Interviewer: A phenylalanine on a helix marks our site on a bacterial methylated-DNA--[protein]-cysteine S-methyltransferase.

The target sequence is: MKNLSFYEKVFSMVKKIPKGKVTSYGRVASLLGHPRAARAVGYALSSLKKENETQIPWQRVINSKGKISFKGDTFRANLQRKLLEKEGIVFNHDGQIDFKRFGWP

The starting nanobody is: QVKLEESGGGLVQAGGSLRLSCAASGRTSSIYAMGWFRQTPGKERELVAAIFMASGSTHYADSVKGRFTISRDNAKSTVYLQMNSLKPEDTAVYYCAASVGKRGTDYWGPGTQVTVSS

The predicted pose of the binder on its target:
């Protein structure tokens, strides 16, 4: 088996997040052995190509404050919220997800 | 640069149907997803329907599920919203939106009015 690139390792790890659970960019980076690479995890997920969009549950990765964090109030942010709500995720008034209830691992 | 143009809005009686179209021009090959939002005065825009351009996977607001259908024609870089069984509460300005790939900026159309009379 060939060694996976960092991006491929991110995608493989994110596929392990169960439906109805979320994790943070930093937690993904730590699980991959690169605890300071949270920004790079974000870049990897932002780079998903059309052919990967349904196989990689990118919506399940949020910021460490439990919020969907993307530039501004955008189409992408609205889509991510809707995808998570369909999975049973609940957002509080401030748009935060409770990691005690929905966090993974 | 992506430019979006909506068409197909108008006045319709409750129970009727409308079909909205949104044509994208410019760097359309970079569009990851397209969708429809709607807005009534004094309220925030609501995501109505979205479609992923490669897979064709669709998502709908609960309020329109079973009545509205989003579809795409990738050759024309166009998405459609078929709106059936229209209700007065569907009255809104409908905006087409597109999200482009990595670190892309969302693009928005100017909006088209849909008015459903009782």
């Amino acid at each position: 088996m060939k060694n996976l690139s960092f991006y491929e390792k991110v995608f493989s790890m994110v596929k392990k997040i169960p439906k109805g659970k979320v994790t943070s960019y930093g937690r993904v980076a730590s699980l991959l052995g690169h605890p300071r690479a949270a920004r790079a995890v974000g870049y990897a997920l932002s780079s998903l190509k059309k052919e990967n969009e349904t196989q990689i549950p990118w919506q399940r990765v949020i910021n460490s404050k439990g919020k969907i964090s993307f530039k501004g109030d955008t189409f992408r942010a609205n889509l991510q919220r809707k995808l998570l709500e369909k999975e049973g995720i609940v957002f509080n008034h401030d748009g935060q997800i409770d990691f005690k209830r929905f966090g993974w691992p | 640069q992506v430019k979006l143009e909506e068409s197909g809005g108008g006045l319709v009686q409750a129970g009727g149907s409308l079909r909205l179209s949104c044509a994208a021009s410019g760097r359309t090959s970079s569009i990851y997803a397209m969708g429809w939002f709607r807005q009534t005065p004094g309220k925030e825009r609501e995501l109505v329907a979205a479609i992923f351009m490669a897979s064709g996977s669709t998502h709908y607001a609960d309020s329109v599920k079973g009545r509205f259908t989003i579809s795409r024609d990738n050759a024309k870089s166009t998405v459609y919203l078929q709106m059936n069984s229209l209700k007065p509460e569907d009255t809104a300005v409908y905006y087409c939106a597109a999200s482009v790939g990595k670190r892309g900026t969302d693009y928005w159309g100017p909006g088209t009015q849909v008015t459903v009379s009782s």

How do they meet?

Designer: Binder Ala33, Phe37, Ala50, Ala97, Ser99 and Asp106 surround that residue, target Phe75, while CDR1 and CDR2 reach target Glu53. Numbering is sequential along each chain, not by an antibody scheme. Every structure and every effect on binding here is a computed prediction, not a measurement.

Interviewer: What does the first round, T58Y, do?

Designer: The modelled interface is essentially unchanged, so the parent sequence stays. Thr58 in CDR2 only grazes target Lys86, and the larger tyrosine finds no consistent partner.

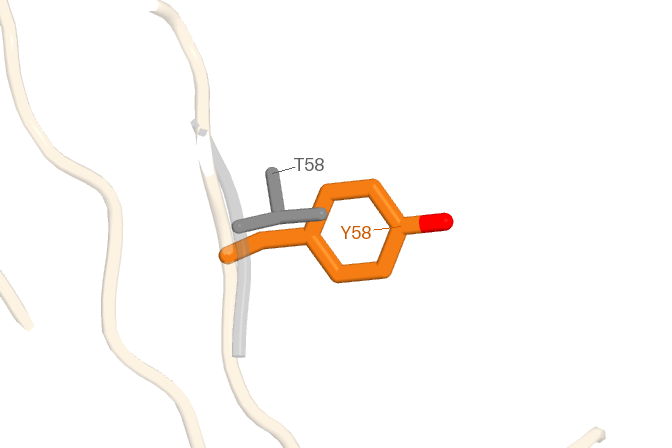
T58Y, with no target residue near enough to draw; close-ups show old side chains gray, new ones orange and target residues blue. Dashes in these pictures mark polar contacts in a single prediction; the text goes by what most predictions agree on, which may be fewer bonds.

Interviewer: And I31E/A54R/G101L?

Designer: The modelled interaction gets weaker. In the parent, binder Ala54 rests against target Lys50, while binder Ile31 and Gly101 skim target Lys50 and Ser46, respectively. The variant cannot be placed reliably, so contacts don't explain the loss.

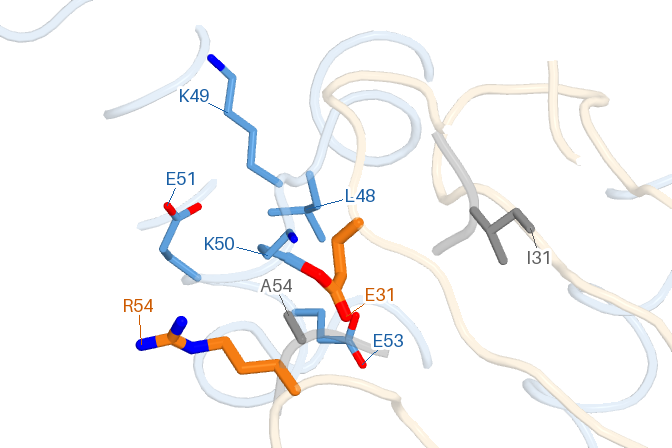
A54R and I31E near target Lys49, Lys50, Glu51 and Glu53.

Interviewer: What about I31V/D106K?

Designer: The modelled interface deteriorates sharply. Asp106 in CDR3 lies against target Thr74 and hydrogen-bonds to the Phe75 backbone. Lysine cannot accept such a bond, a plausible cause, but the new pose is uncertain and binder Ile31 is shortened too.

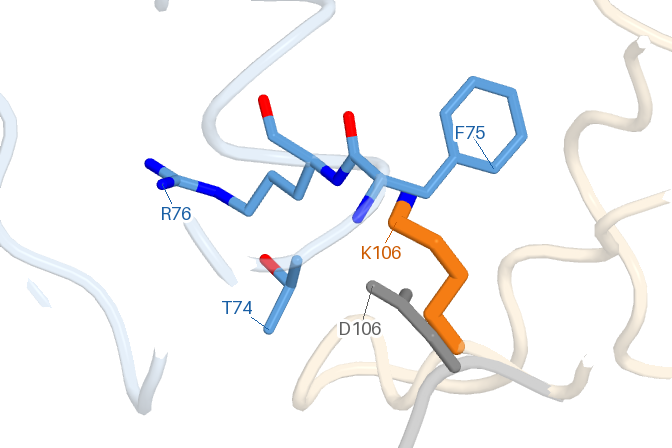
D106K laid onto the parent's pose, with target Thr74, Phe75 and Arg76.

Interviewer: How does I31R/F52H/S55N fare?

Designer: It gives a much weaker modelled interaction. In the parent's CDR2, Phe52 covers target Glu53 and Leu79, and Ser55 hydrogen-bonds to that glutamate. The mutations may disturb both arrangements, though no dependable pose emerges.

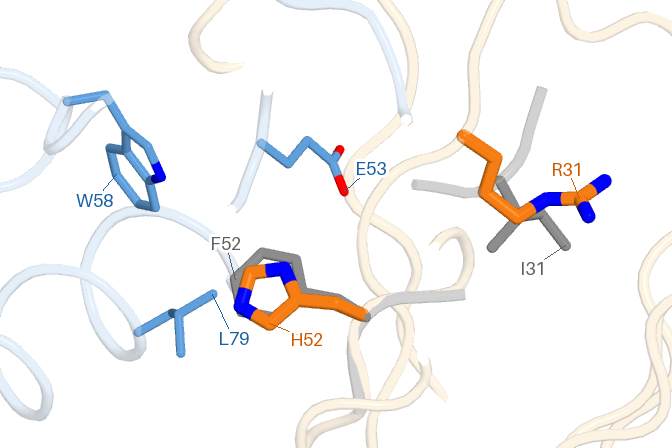
F52H and I31R with target Glu53, Trp58 and Leu79.

Interviewer: What comes of Y32F/A50P/D106N?

Designer: The modelled interaction holds level. Binder Phe32 extends beyond target Glu53 to Lys50, Trp58 and Arg76, and binder Pro50 adds target Leu79, but binder Asn106 loses the backbone hydrogen bond. Gains and losses may cancel.

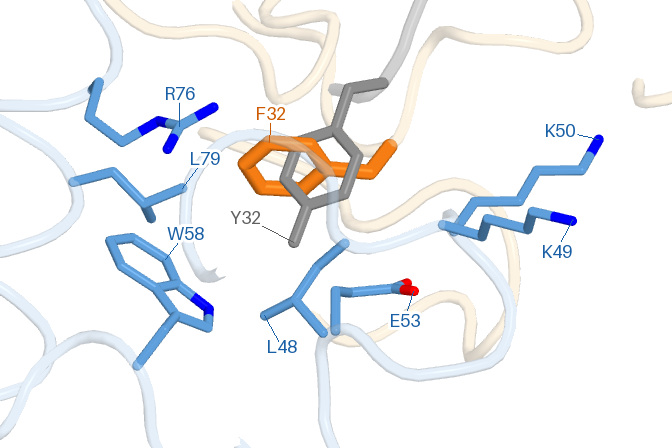
Y32F with target Lys50, Glu53, Trp58 and Arg76.

Interviewer: And R103M?

Designer: The modelled interface is no better or worse. Arg103 in CDR3 brushes target Tyr43 and Ser46, whereas methionine settles against Ser46 and Phe70 without evident benefit.

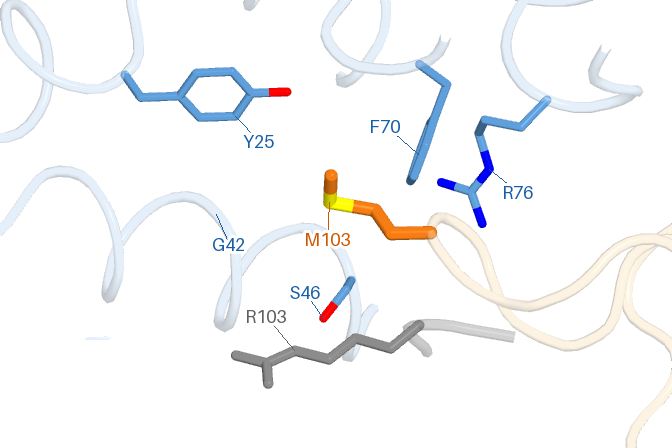
R103M, the old binder laid onto the new pose, with target Ser46 and Phe70.

Interviewer: What happens with S55G/D106R?

Designer: The modelled interface deteriorates. Glycine removes the binder hydroxyl that bonds to target Glu53, and arginine replaces the acceptor facing the target's Phe75 backbone. Either could matter, but there is no trustworthy pose to check.

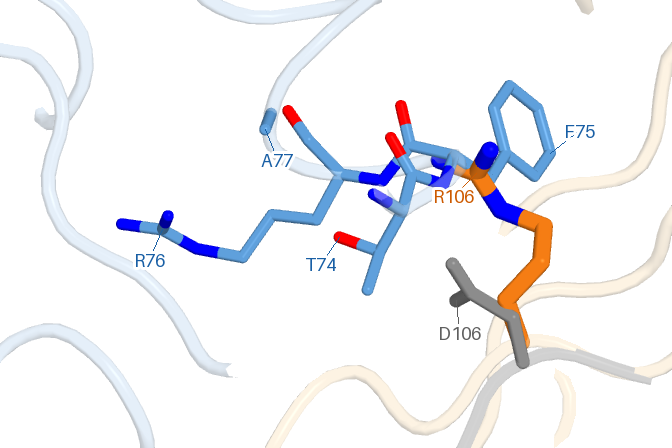
D106R laid onto the parent's pose, with target Thr74, Phe75 and Arg76.

Interviewer: What about Y32H?

Designer: The modelled interaction gets much stronger, and this becomes the parent sequence. Tyr32 in CDR1 simply leans on target Glu53; histidine hydrogen-bonds to it and also meets target Lys49 and Lys50. The smaller polar ring seems to suit this charged patch. Elsewhere, binder Ile31 gains a backbone hydrogen bond to target Lys50, binder Phe52 reaches target Trp58, and binder Asp62 forms a salt bridge with target Lys82.

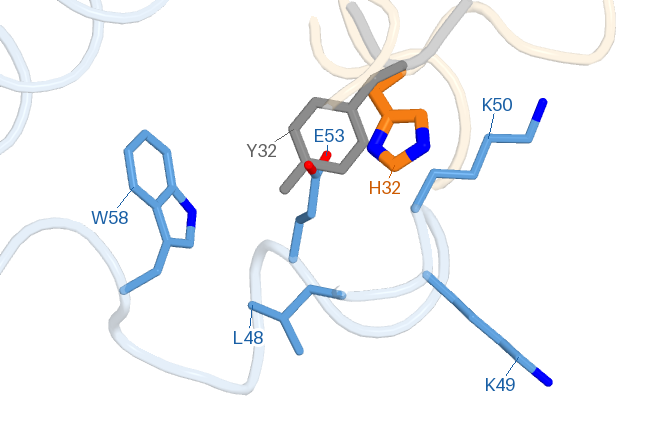
Y32H with target Lys49, Lys50, Glu53 and Trp58.

Interviewer: How does A50D/S55Y/D106T compare?

Designer: The modelled interface deteriorates badly. In the parent, binder Ala50 touches target Phe75, binder Ser55 now meets target Thr54, and binder Asp106 bonds to the target backbone. Burying a charge beside the phenyl ring could be costly, but the variant's placement is unresolved.

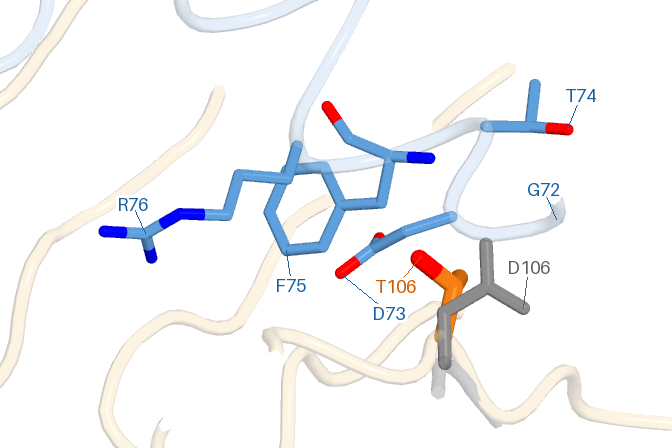
D106T laid onto the parent's pose, with target Asp73, Thr74 and Phe75.

Interviewer: And A33V/S57E/S99M?

Designer: The modelled interface improves, and all three mutations carry forward. Met99 in CDR3 gives up serine's hydrogen bond to target Asp73 but spreads from Phe75 onto Arg76 and Leu79. Binder Val33 also adds target Leu79, and binder Glu57 sits more firmly on target Thr54, although binder Leu47 leaves target Phe75. Fuller hydrophobic packing probably helps, but no mutation can be credited alone.

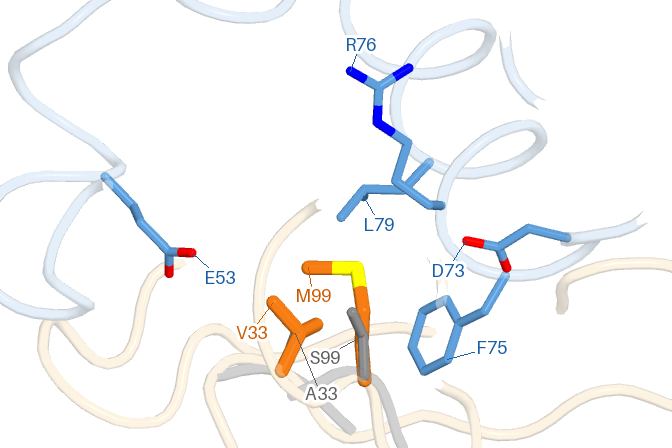
S99M and A33V with target Asp73, Phe75, Arg76 and Leu79.

Interviewer: What does I31D/A50I/R103Y do?

Designer: The modelled interaction becomes far weaker. The parent's Ile31, Ala50 and Arg103 meet target Lys50, Phe75 and Ser46, respectively. Branched isoleucine might crowd the phenyl ring, though without a reliable pose that is conjecture.

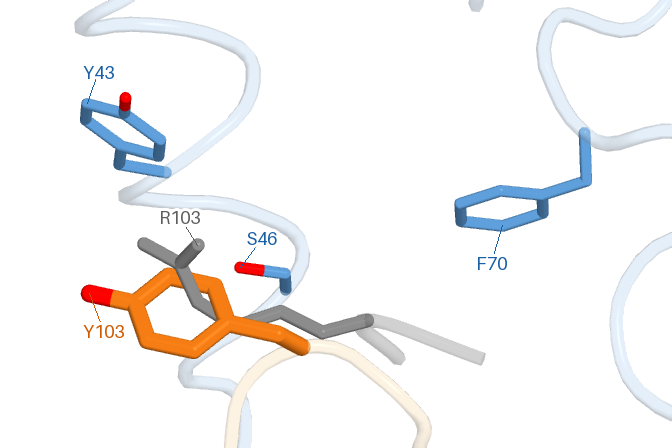
R103Y with target Tyr43, Ser46 and Phe70.

Interviewer: And S29Q/G35F?

Designer: The modelled interface deteriorates greatly. In the parent's CDR1, Ser29 makes a backbone hydrogen bond to target Lys50, and Gly35 lies just within reach of target Phe75. An added ring may take space that the target's ring needs, but no clear pose confirms this.

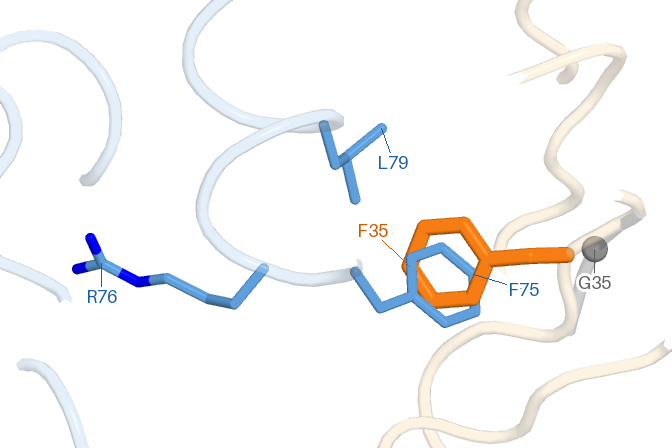
G35F laid onto the parent's pose, with target Phe75, Arg76 and Leu79.

Interviewer: How about A50L/M99I?

Designer: A much weaker modelled interaction results. Binder Leu50 adds target Leu79 to its Phe75 contact, but binder Ile99 and Val33 both lose that leucine. The binder's Ile31 hydrogen bond and Asp62 salt bridge also disappear. Both replacements are hydrophobic, suggesting that shape matters as well.

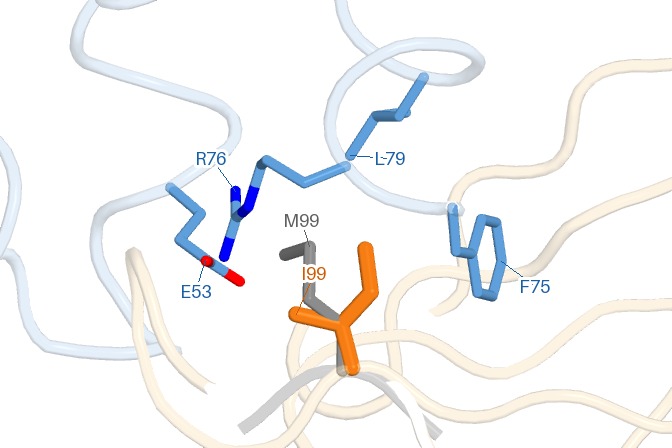
M99I with target Phe75, Arg76 and Leu79.

Interviewer: What follows from T105K?

Designer: The modelled interaction stays about the same. Neither threonine nor lysine at this CDR3 position keeps in contact with the target.

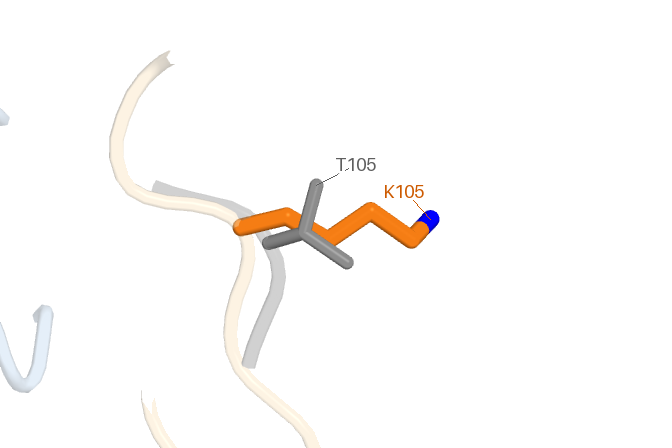
T105K, with no target residue near enough to draw.

Interviewer: And K102L/D106E?

Designer: The modelled interaction gets stronger, giving a new parent sequence. Lys102 in CDR3 has a salt bridge to target Glu53; leucine forfeits it, along with target Leu45 and Ser46, but stays against Glu53 and Trp58, adds Leu48 and makes a backbone hydrogen bond to Arg76. Binder Glu106 keeps the bond to the target's Phe75 backbone and adds Arg76's, perhaps through its longer reach. Framework Leu47 and Trp108 pick up target Lys82 and Phe75, respectively. Either mutation could be responsible.

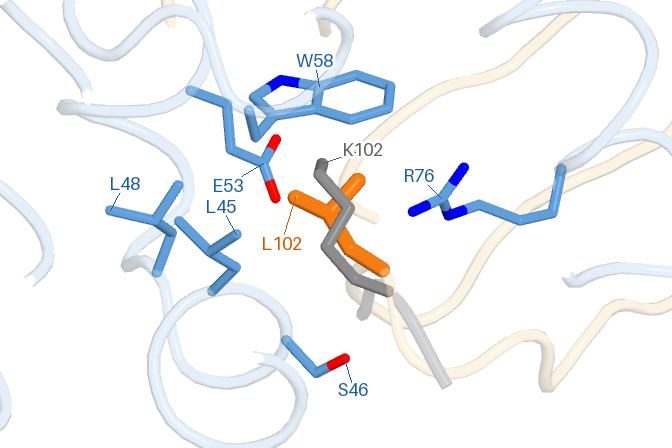
K102L with target Leu48, Glu53, Trp58 and Arg76.

Interviewer: What about F52L/E106Y?

Designer: The modelled interface deteriorates severely, and the pose shifts. Binder Leu52 loses target Glu53 and Thr54 while gaining Leu83. Binder Tyr106 bonds to target Asp73, Thr74 and Phe75, but no longer Arg76. CDR1 also loses its backbone bonds to target Lys50, so the new contacts may come at the expense of the wider fit.

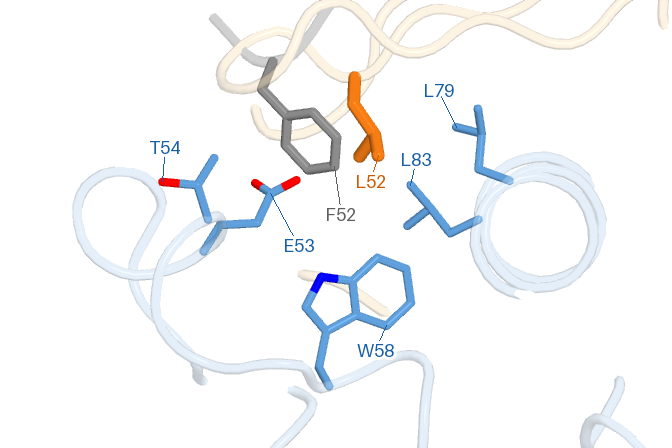
F52L with target Glu53, Thr54, Trp58, Leu79 and Leu83.

Interviewer: How does S29T/I31L/G101S turn out?

Designer: The modelled interface is comparable, and the parent stays. Binder Thr29 preserves the backbone bond to target Lys50, while binder Leu31 loses its own. Binder position 101 trades a glancing contact with target Glu53 for one with Ser46, and binder Met99 slips off target Leu79. The contacts don't explain why these losses cost so little.

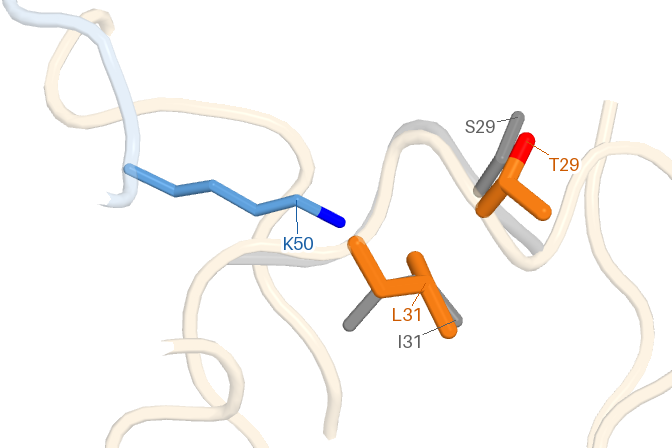
S29T and I31L with target Lys50.

Interviewer: And F52T/A54Y/M99I?

Designer: The modelled interaction gets far weaker. Binder Phe52 spans target Glu53, Thr54, Trp58 and Leu79, and the small threonine holds none of them. Binder Ile99 again lacks target Leu79, while binder Tyr54 merely keeps alanine's partners, target Lys50 and Glu51. Lost hydrophobic packing is a likely cause.

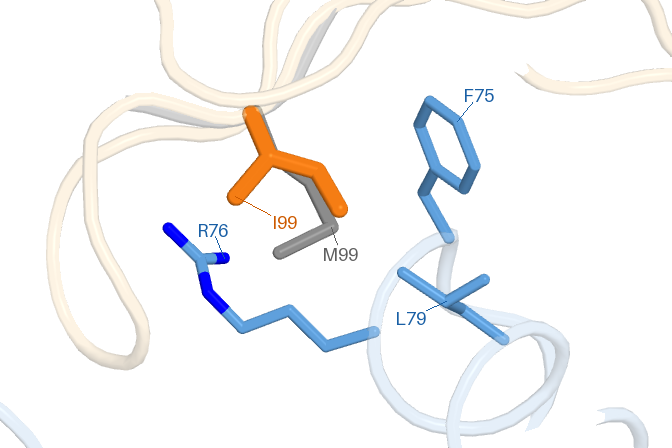
M99I beside target Phe75, Arg76 and Leu79.

Interviewer: Which design comes out best overall?

Designer: The one carrying Y32H/A33V/S57E/S99M/K102L/D106E. Its interface is confidently predicted, and its modelled interaction is much stronger than the starting nanobody's.

Its sequence is: QVKLEESGGGLVQAGGSLRLSCAASGRTSSIHVMGWFRQTPGKERELVAAIFMASGETHYADSVKGRFTISRDNAKSTVYLQMNSLKPEDTAVYYCAAMVGLRGTEYWGPGTQVTVSS

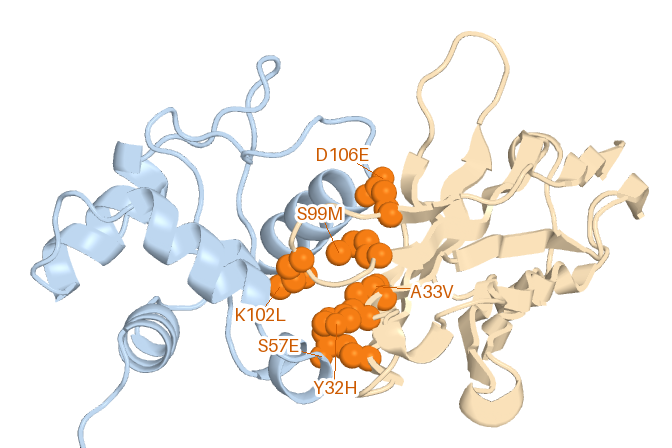
The whole final complex, target pale blue and binder pale orange, with side chains that differ from the start as orange spheres.

Interviewer: What does this target want from a binder?

Designer: The predictions favor a fitted hydrophobic pocket for target Phe75, lined by binder Val33, Phe37, Ala50, Ala97, Met99 and Trp108. Beside it, they favor aromatic binder Phe52 across target Trp58 and Leu79, with binder Leu102 also against that tryptophan.

Polar contacts frame this core. Binder His32, hydrogen-bonding to target Glu53, is the only gain traced to a single mutation. Binder Glu106 offers a carboxylate to the target's Phe75 and Arg76 backbone, the CDR1 backbone meets target Lys50, and binder Asp62 pairs with target Lys82.

In the binder, the predictions disfavor positive charge at 106, bulk at 35, large or charged side chains at 50, isoleucine at 99 and replacing Phe52, though each warning comes from combined mutations. The single changes at 58, 103 and 105 make little predicted difference.